# Reshaping a minibinder against a bacterial cytidyltransferase-like protein

The surface this binder covers is made mostly of helices and loops, with a small contribution from a strand. Greasy valine and isoleucine side chains lie among aspartates, lysines and neutral polar groups. It belongs to a bacterial cytidyltransferase-like domain-containing protein, and the 65-residue minibinder lays its first two helices across it.

Target sequence: MKKRNRNKTGFTCGAFDLTHAGHYLMFKEIKAKCDYLIVGLQVDPSIDRPDKNKPVETVKERRIKLEACKYIDEIIIYNTEVGLYNLLKKLNPDIRFMGIDWKDRPNYSRDKLPKMKVIYNSRNHTYSSSNLRERIIKKQKDVLN

Starting binder sequence: MLSKEERKELAKRIAKKYVEAYEESGLSAEEFLEDLISFAEMKGLTEEEIKALAESFLEAIRELQ

The predicted pose of the binder on its target:
Amino acid sequence: MKKRNRNKTGFTCGAFDLTHAGHYLMFKEIKAKCDYLIVGLQVDPSIDRPDKNKPVETVKERRIKLEACKYIDEIIIYNTEVGLYNLLKKLNPDIRFMGIDWKDRPNYSRDKLPKMKVIYNSRNHTYSSSNLRERIIKKQKDVLN
Amino acid sequence: MLSKEERKELAKRIAKKYVEAYEESGLSAEEFLEDLISFAEMKGLTEEEIKALAESFLEAIRELQ
């Protein structure tokens, strides 16, 4: 009855700072499309892009939270976009999952690995860091009033 | 592309951020050094600047031990 002997390996990556429900819905969606999900956890995106803030959470804190997620099978720490490219060459996952915002923008590791299959995440939810931040501010104002 | 002054400032920022990331990550010094060299090359640092940066990184993490 079994038609093949290999698991499909999926890969996605990011800083995953101050994760919200949308991140975990994304991991669930991705895991439905692969057998083994590897998540690349970026230490500090501000190294590549100096205008970005350093993550609020330490990489250790973010790793602990991701390790608790039942959809993630393996976490690999990486630092820079070139480091990610080298990691992806070594891993050679069957499917890389990327946020839809990258579809029309240059991306170092994707553009240097044109044969790697990429699926762009569906955004079938309204969770976001901006929305979460706004709700925190609103609730704080309600307490003070 | 980058001027010599711009590369010098970039090297200083890289050195500081890489030591911080190393302390936090739990990865080996070798893994970070390989990443550092690759990143500096991509940013257009010269071979001499990359050697100096790598030596500075190794010296800084040695002092953490």

At the start, the binder's first helix runs along target residues Val43, Ser46, Ile47, Pro50 and Lys54. Its second helix meets target Asn79, Thr80, Val82 and Tyr108, and the loop between the helices rests on target Ile77.

Each mutant is made from, and compared with, the working design, meaning the best design so far. All structures and binding effects here are computed rather than measured, and they may be mistaken.

## Y18F/S38D

With Y18F and S38D together, the binder is predicted to bind far better. In the first helix, Tyr18 lies against target Ile47. Phenylalanine keeps that contact and also reaches target Thr80. In the second helix, Asp38 stays against target Val82, as serine did, and adds a hydrogen bond to target Asn86. Nearby, binder Asp35 gains hydrogen bonds to target Asn79 and the backbone of Gly83.

Removing the tyrosine hydroxyl may let the ring settle more comfortably against nonpolar groups, but this mutant cannot apportion the credit. Both replacements enter the working design.

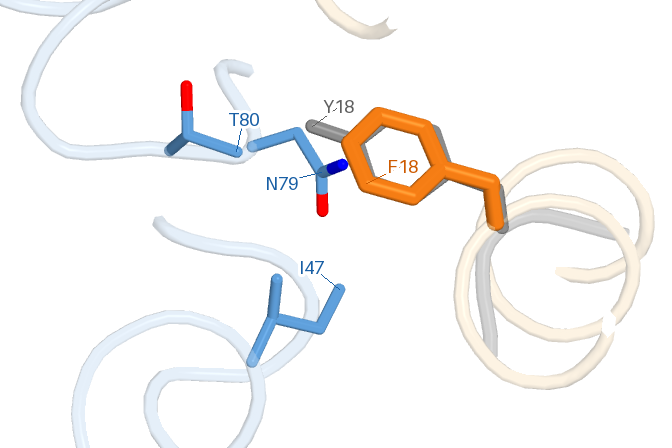
Y18F beside target Ile47, Asn79 and Thr80, with the old side chain in gray, the new one in orange and target residues in blue. The close-ups each come from a single predicted structure, whose polar contacts are dashed; a bond that most other predictions lack is treated as absent in the text.

## R13Q/K17F

The pair R13Q/K17F is predicted to bind much worse. Both positions are in the binder's first helix. Arg13 hydrogen-bonds to the target backbone at Ser46 and Ile47 and leans on Pro50, whereas glutamine finds no lasting contact. Binder Lys17 forms a salt bridge with target Asp44 and a hydrogen bond to Ser46 while touching Ile47. Phenylalanine merely rests against Asp44 and Ile47.

Binder Asp35 also loses its bond to target Asn79, and binder Phe39 parts from target Asp48. Putting a nonpolar ring where a carboxylate had a charged partner is a plausible cost, although the two replacements are not separated here. Neither is kept.

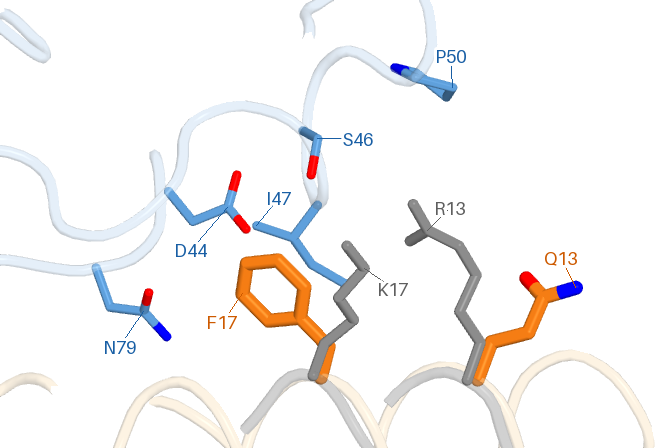
K17F and R13Q with target Asp44, Ser46, Ile47, Pro50 and Asn79.

## A21Q/F39Q

Predicted binding is far worse for A21Q/F39Q. In the working design, Ala21 of the first helix touches target Val43, and Phe39 of the second spreads over target Ile47, Asp48 and Thr80. The mutant cannot be placed reliably on the target, so its contacts are unknown. Each replacement puts a polar amide where a nonpolar side chain sat, and either could be responsible. The working design stays as it is.

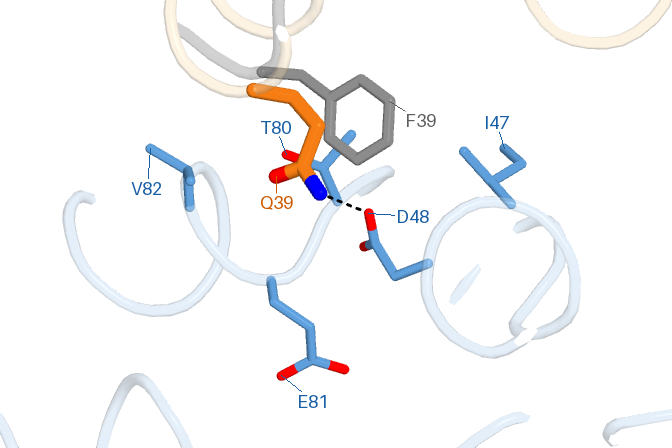
F39Q among target Ile47, Asp48, Thr80 and Val82.

## R13L/A21E

R13L combined with A21E is also predicted to bind far worse. Leucine cannot make the side-chain hydrogen bonds that binder Arg13 offers to the target backbone. Glutamate brings bulk and charge to the spot where binder Ala21 meets target Val43. No dependable arrangement of the complex emerges, so these remain chemical guesses, and both replacements are dropped.

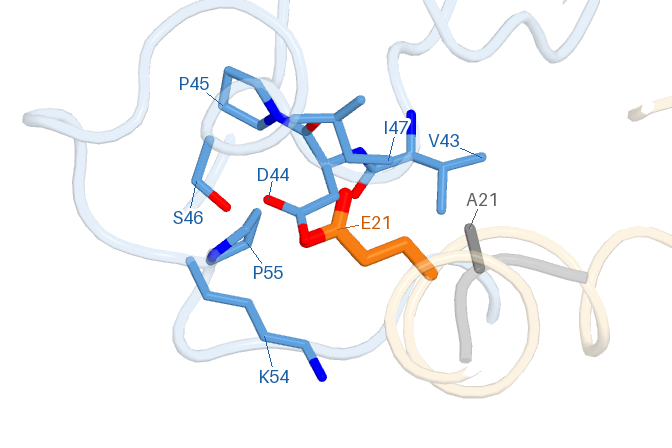
A21E laid onto the working design's pose, near target Val43, Asp44, Ile47 and Lys54.

## R13F

On its own, R13F yields a mutant predicted to bind much worse. A rigid aromatic ring replaces the flexible arginine that reaches target Ser46, Ile47 and Pro50, and the binder's position becomes uncertain. This does not prove that arginine's contacts are needed, since the ring itself may be poorly tolerated. The working design retains Arg13.

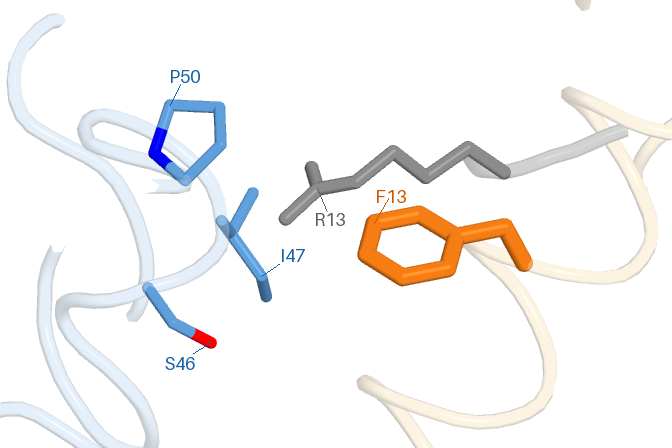
R13F superimposed on the working design's pose, with target Ser46, Ile47 and Pro50.

## D35E

The D35E mutant is predicted to bind far worse, although it adds only a methylene group. From the second helix, Asp35 hydrogen-bonds to target Asn79, Thr80 and the backbone of Gly83. Glutamate still bonds to Thr80, but it now engages the backbone of Asn79 and Thr80 and only presses against Gly83.

The charge is the same and contacts remain plentiful, which suggests that reach and geometry matter at this site. A longer side chain also has more freedom to lose on binding. Aspartate stays.

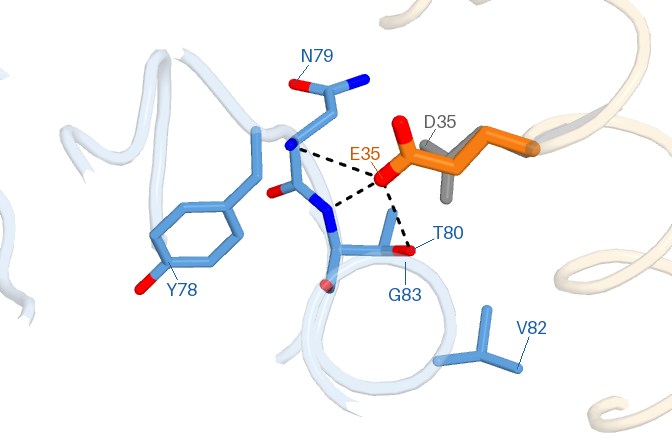
D35E next to target Asn79, Thr80, Val82 and Gly83.

## K17R

K17R leaves predicted binding about the same. Arginine reproduces what binder Lys17 does: the salt bridge with target Asp44, the hydrogen bond to Ser46 and the contact with Ile47. Either long, positively charged side chain appears to serve. With no gain to carry forward, the working design keeps lysine.

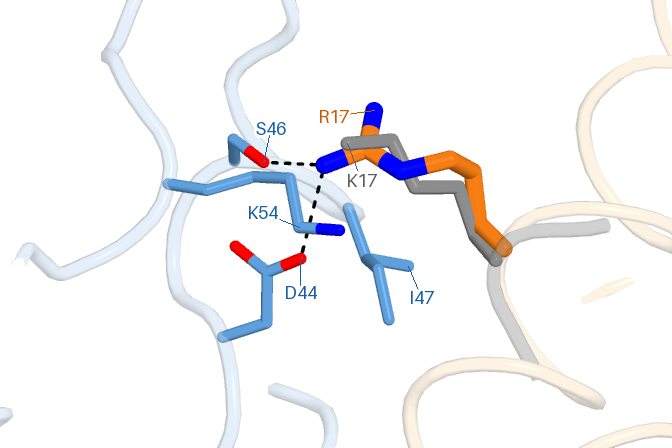
K17R with target Asp44, Ser46, Ile47 and Lys54.

## F18S/D35L

A binder carrying F18S/D35L is predicted to bind much worse. Serine removes the ring that lies on target Ile47 and Thr80. Leucine is roughly the shape of aspartate but cannot supply its hydrogen bonds to target Asn79, Thr80 and Gly83. The mutant has no trustworthy bound structure, and the loss could come from either replacement or both. Neither is adopted.

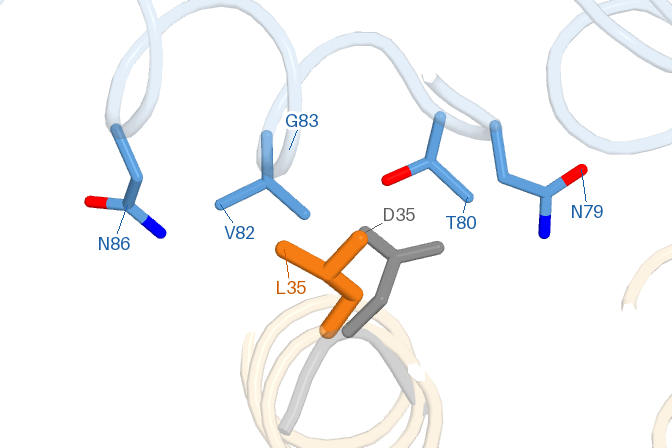
D35L laid onto the working design's pose, beside target Asn79, Thr80, Gly83 and Asn86.

## M42V

With M42V, the design is predicted to bind better. Met42, in the second helix, touches target Tyr108. Valine keeps that contact and adds one with target Val82. A compact, branched side chain may fit this nonpolar patch more neatly than a long, flexible one, so a smaller residue need not mean less contact. Val42 joins the working design.

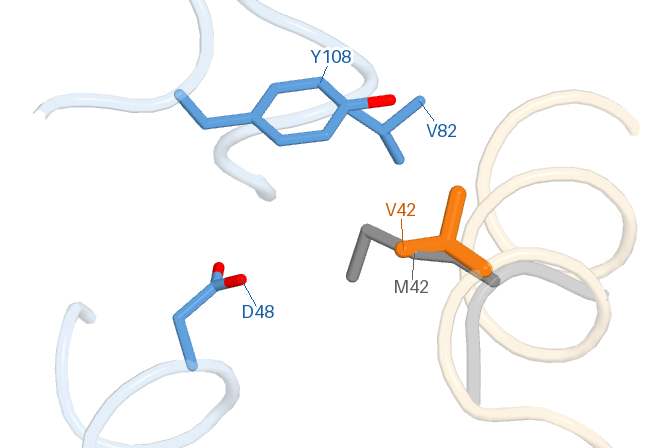
M42V alongside target Asp48, Val82 and Tyr108.

## F18M

F18M makes predicted binding far worse. Binder Phe18 spans target Ile47 and Thr80, while methionine reaches only Ile47. The effects spread to other positions: binder Lys17 comes against target Ser46 but loses its salt bridge with Asp44, and binder Phe39 loses touch with target Val82.

Being hydrophobic is apparently not enough here. The flat ring may help hold the neighbouring contacts in place, and it is retained.

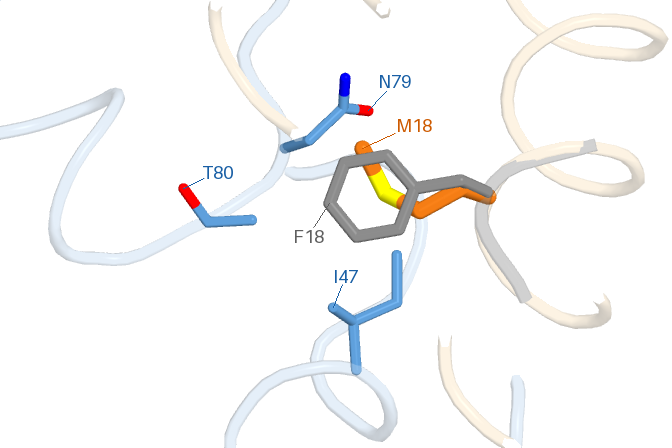
F18M near target Ile47, Asn79 and Thr80.

## F32L

The F32L mutant is predicted to bind better. At this second-helix position, leucine rests on target Asn79 just as phenylalanine does. Elsewhere the changes look unhelpful: binder Ala21 and Glu24 leave target Val43, Glu24 also leaves target Val59, and binder Glu20 approaches the similarly charged target Asp44. The contacts do not explain the gain. Leu32 is carried forward.

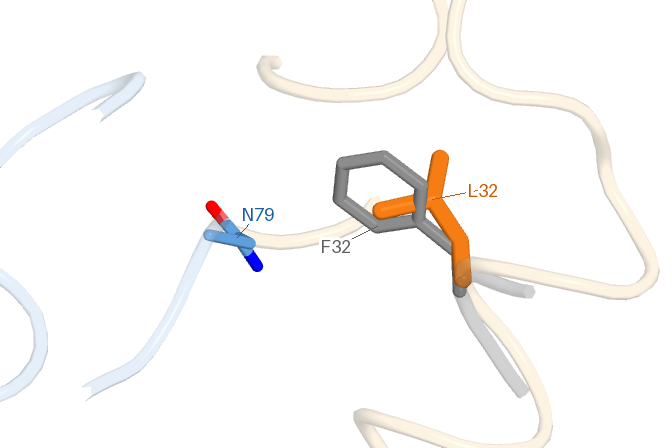
F32L beside target Asn79.

## S25M/F39L

Together, S25M and F39L give a binder predicted to bind far worse. Ser25, in the first helix, sits against target Val43, and binder Phe39 now covers target Ile47, Thr80 and Val82. Methionine might crowd the former site, and leucine might cover too little of the latter. The modelled complex is too uncertain to check either idea, and the working design is unchanged.

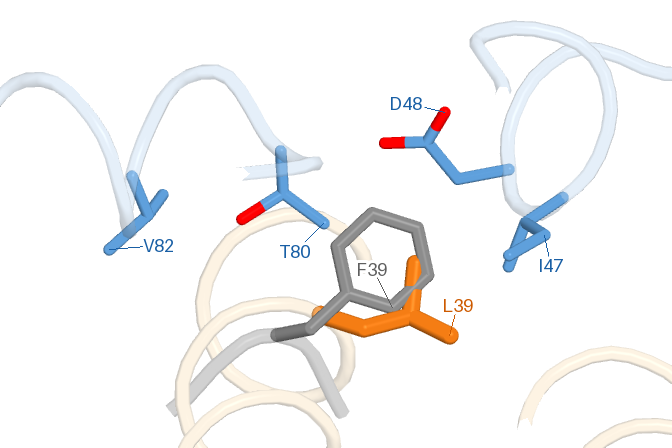
F39L with target Ile47, Asp48, Thr80 and Val82.

## F39H

Much worse binding is predicted for F39H. Histidine keeps the contact with target Thr80 but gives up Ile47 and Val82, and binder Phe18 also comes away from target Ile47. Although aromatic, histidine is smaller and more polar than phenylalanine. A need for a broad nonpolar ring would explain this result, and it would also fit the double mutants containing F39Q and F39L. Phe39 remains.

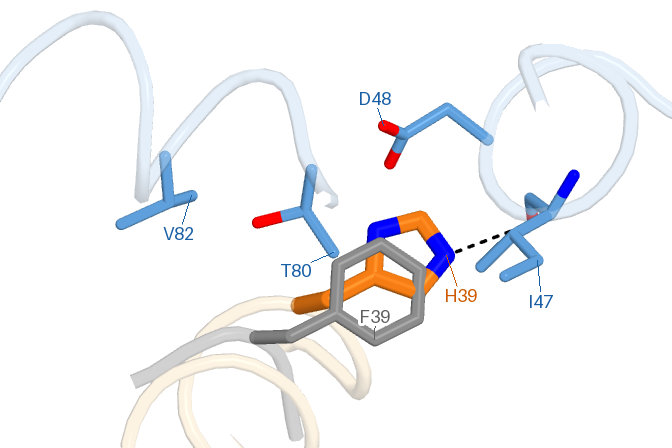
F39H among target Ile47, Asp48, Thr80 and Val82.

## D38S

D38S, which restores the starting residue, is predicted to bind about as well as the working design. Serine still touches target Val82 but lacks aspartate's hydrogen bond to target Asn86, so that bond seems to add little. This points to Y18F as the likelier source of the first mutant's gain, though the binder has changed since then. The working design keeps Asp38.

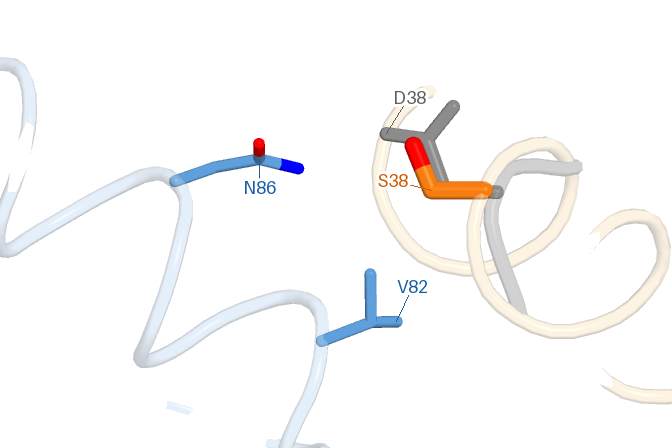
D38S next to target Val82 and Asn86.

## R13E

Reversing a charge with R13E makes little difference to predicted binding. In the working design, Arg13 bonds to the backbone of target Ser46 and lies against Pro50, while glutamate makes no persistent contact with the target.

Arginine's contacts therefore look dispensable, at least in this version of the binder. The earlier loss with R13F may reflect the nonpolar ring or the different background. Arg13 stays, since glutamate offers no advantage.

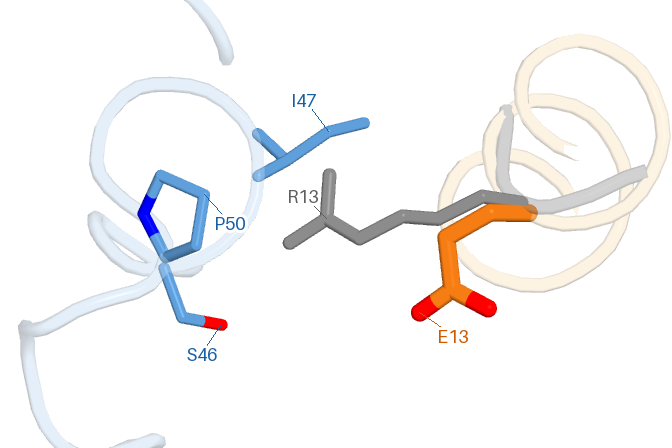
R13E with target Ser46, Ile47 and Pro50.

## D35Q

D35Q is predicted to bind far worse. Binder Asp35 hydrogen-bonds to target Asn79 and Thr80. Glutamine instead bonds to the backbone of Asn79, touches Gly83 and lets go of Thr80, while binder Phe39 loses target Val82. Glutamine and glutamate share the same extra length, so their losses suggest that this site prefers a short hydrogen-bonding side chain. The replacement is discarded.

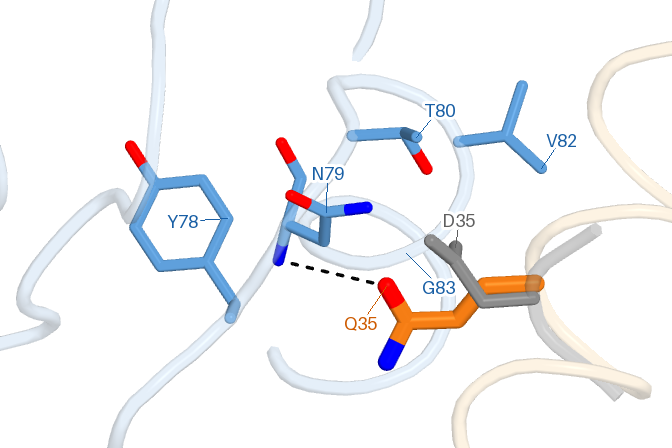
D35Q near target Asn79, Thr80, Val82 and Gly83.

## Y18F/F32L/S38D/M42V

The best design overall carries Y18F/F32L/S38D/M42V. It is predicted to bind far better than the starting binder, and its interface is modelled with confidence.

Final binder sequence: MLSKEERKELAKRIAKKFVEAYEESGLSAEELLEDLIDFAEVKGLTEEEIKALAESFLEAIRELQ

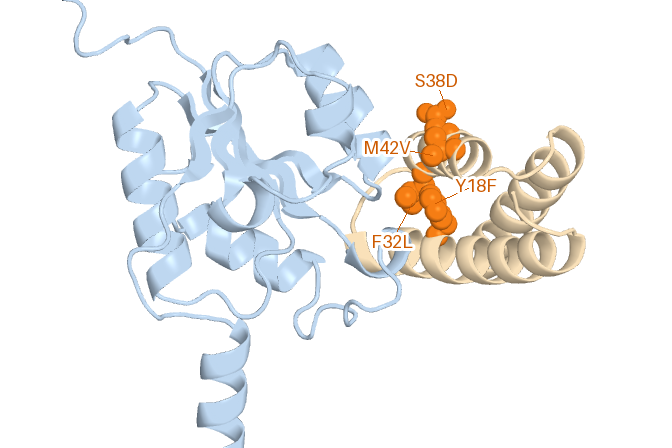
The whole final complex, with the target in pale blue, the binder in pale orange and the side chains that differ from the start as orange spheres.

## What this target wants from a binder

The predictions favor a nonpolar center built from binder Phe18 and Phe39, which together cover target Ile47, Thr80 and Val82. Beside it they favor aspartate at binder position 35, hydrogen-bonded to target Asn79 and Thr80. At binder position 17, lysine and arginine pair about equally well with target Asp44. Along the second helix, leucine is preferred to phenylalanine at position 32, and valine to methionine at position 42.

Other contacts appear to matter less. Binder position 38 accepts serine or aspartate, and position 13 accepts arginine or glutamate.

The predictions argue against lengthening binder Asp35, trading either central phenylalanine for a smaller or more polar side chain, and placing phenylalanine at position 13. Larger residues at binder positions 21 and 25, and an aromatic ring at 17, also deserve caution, although each was tried only alongside another replacement.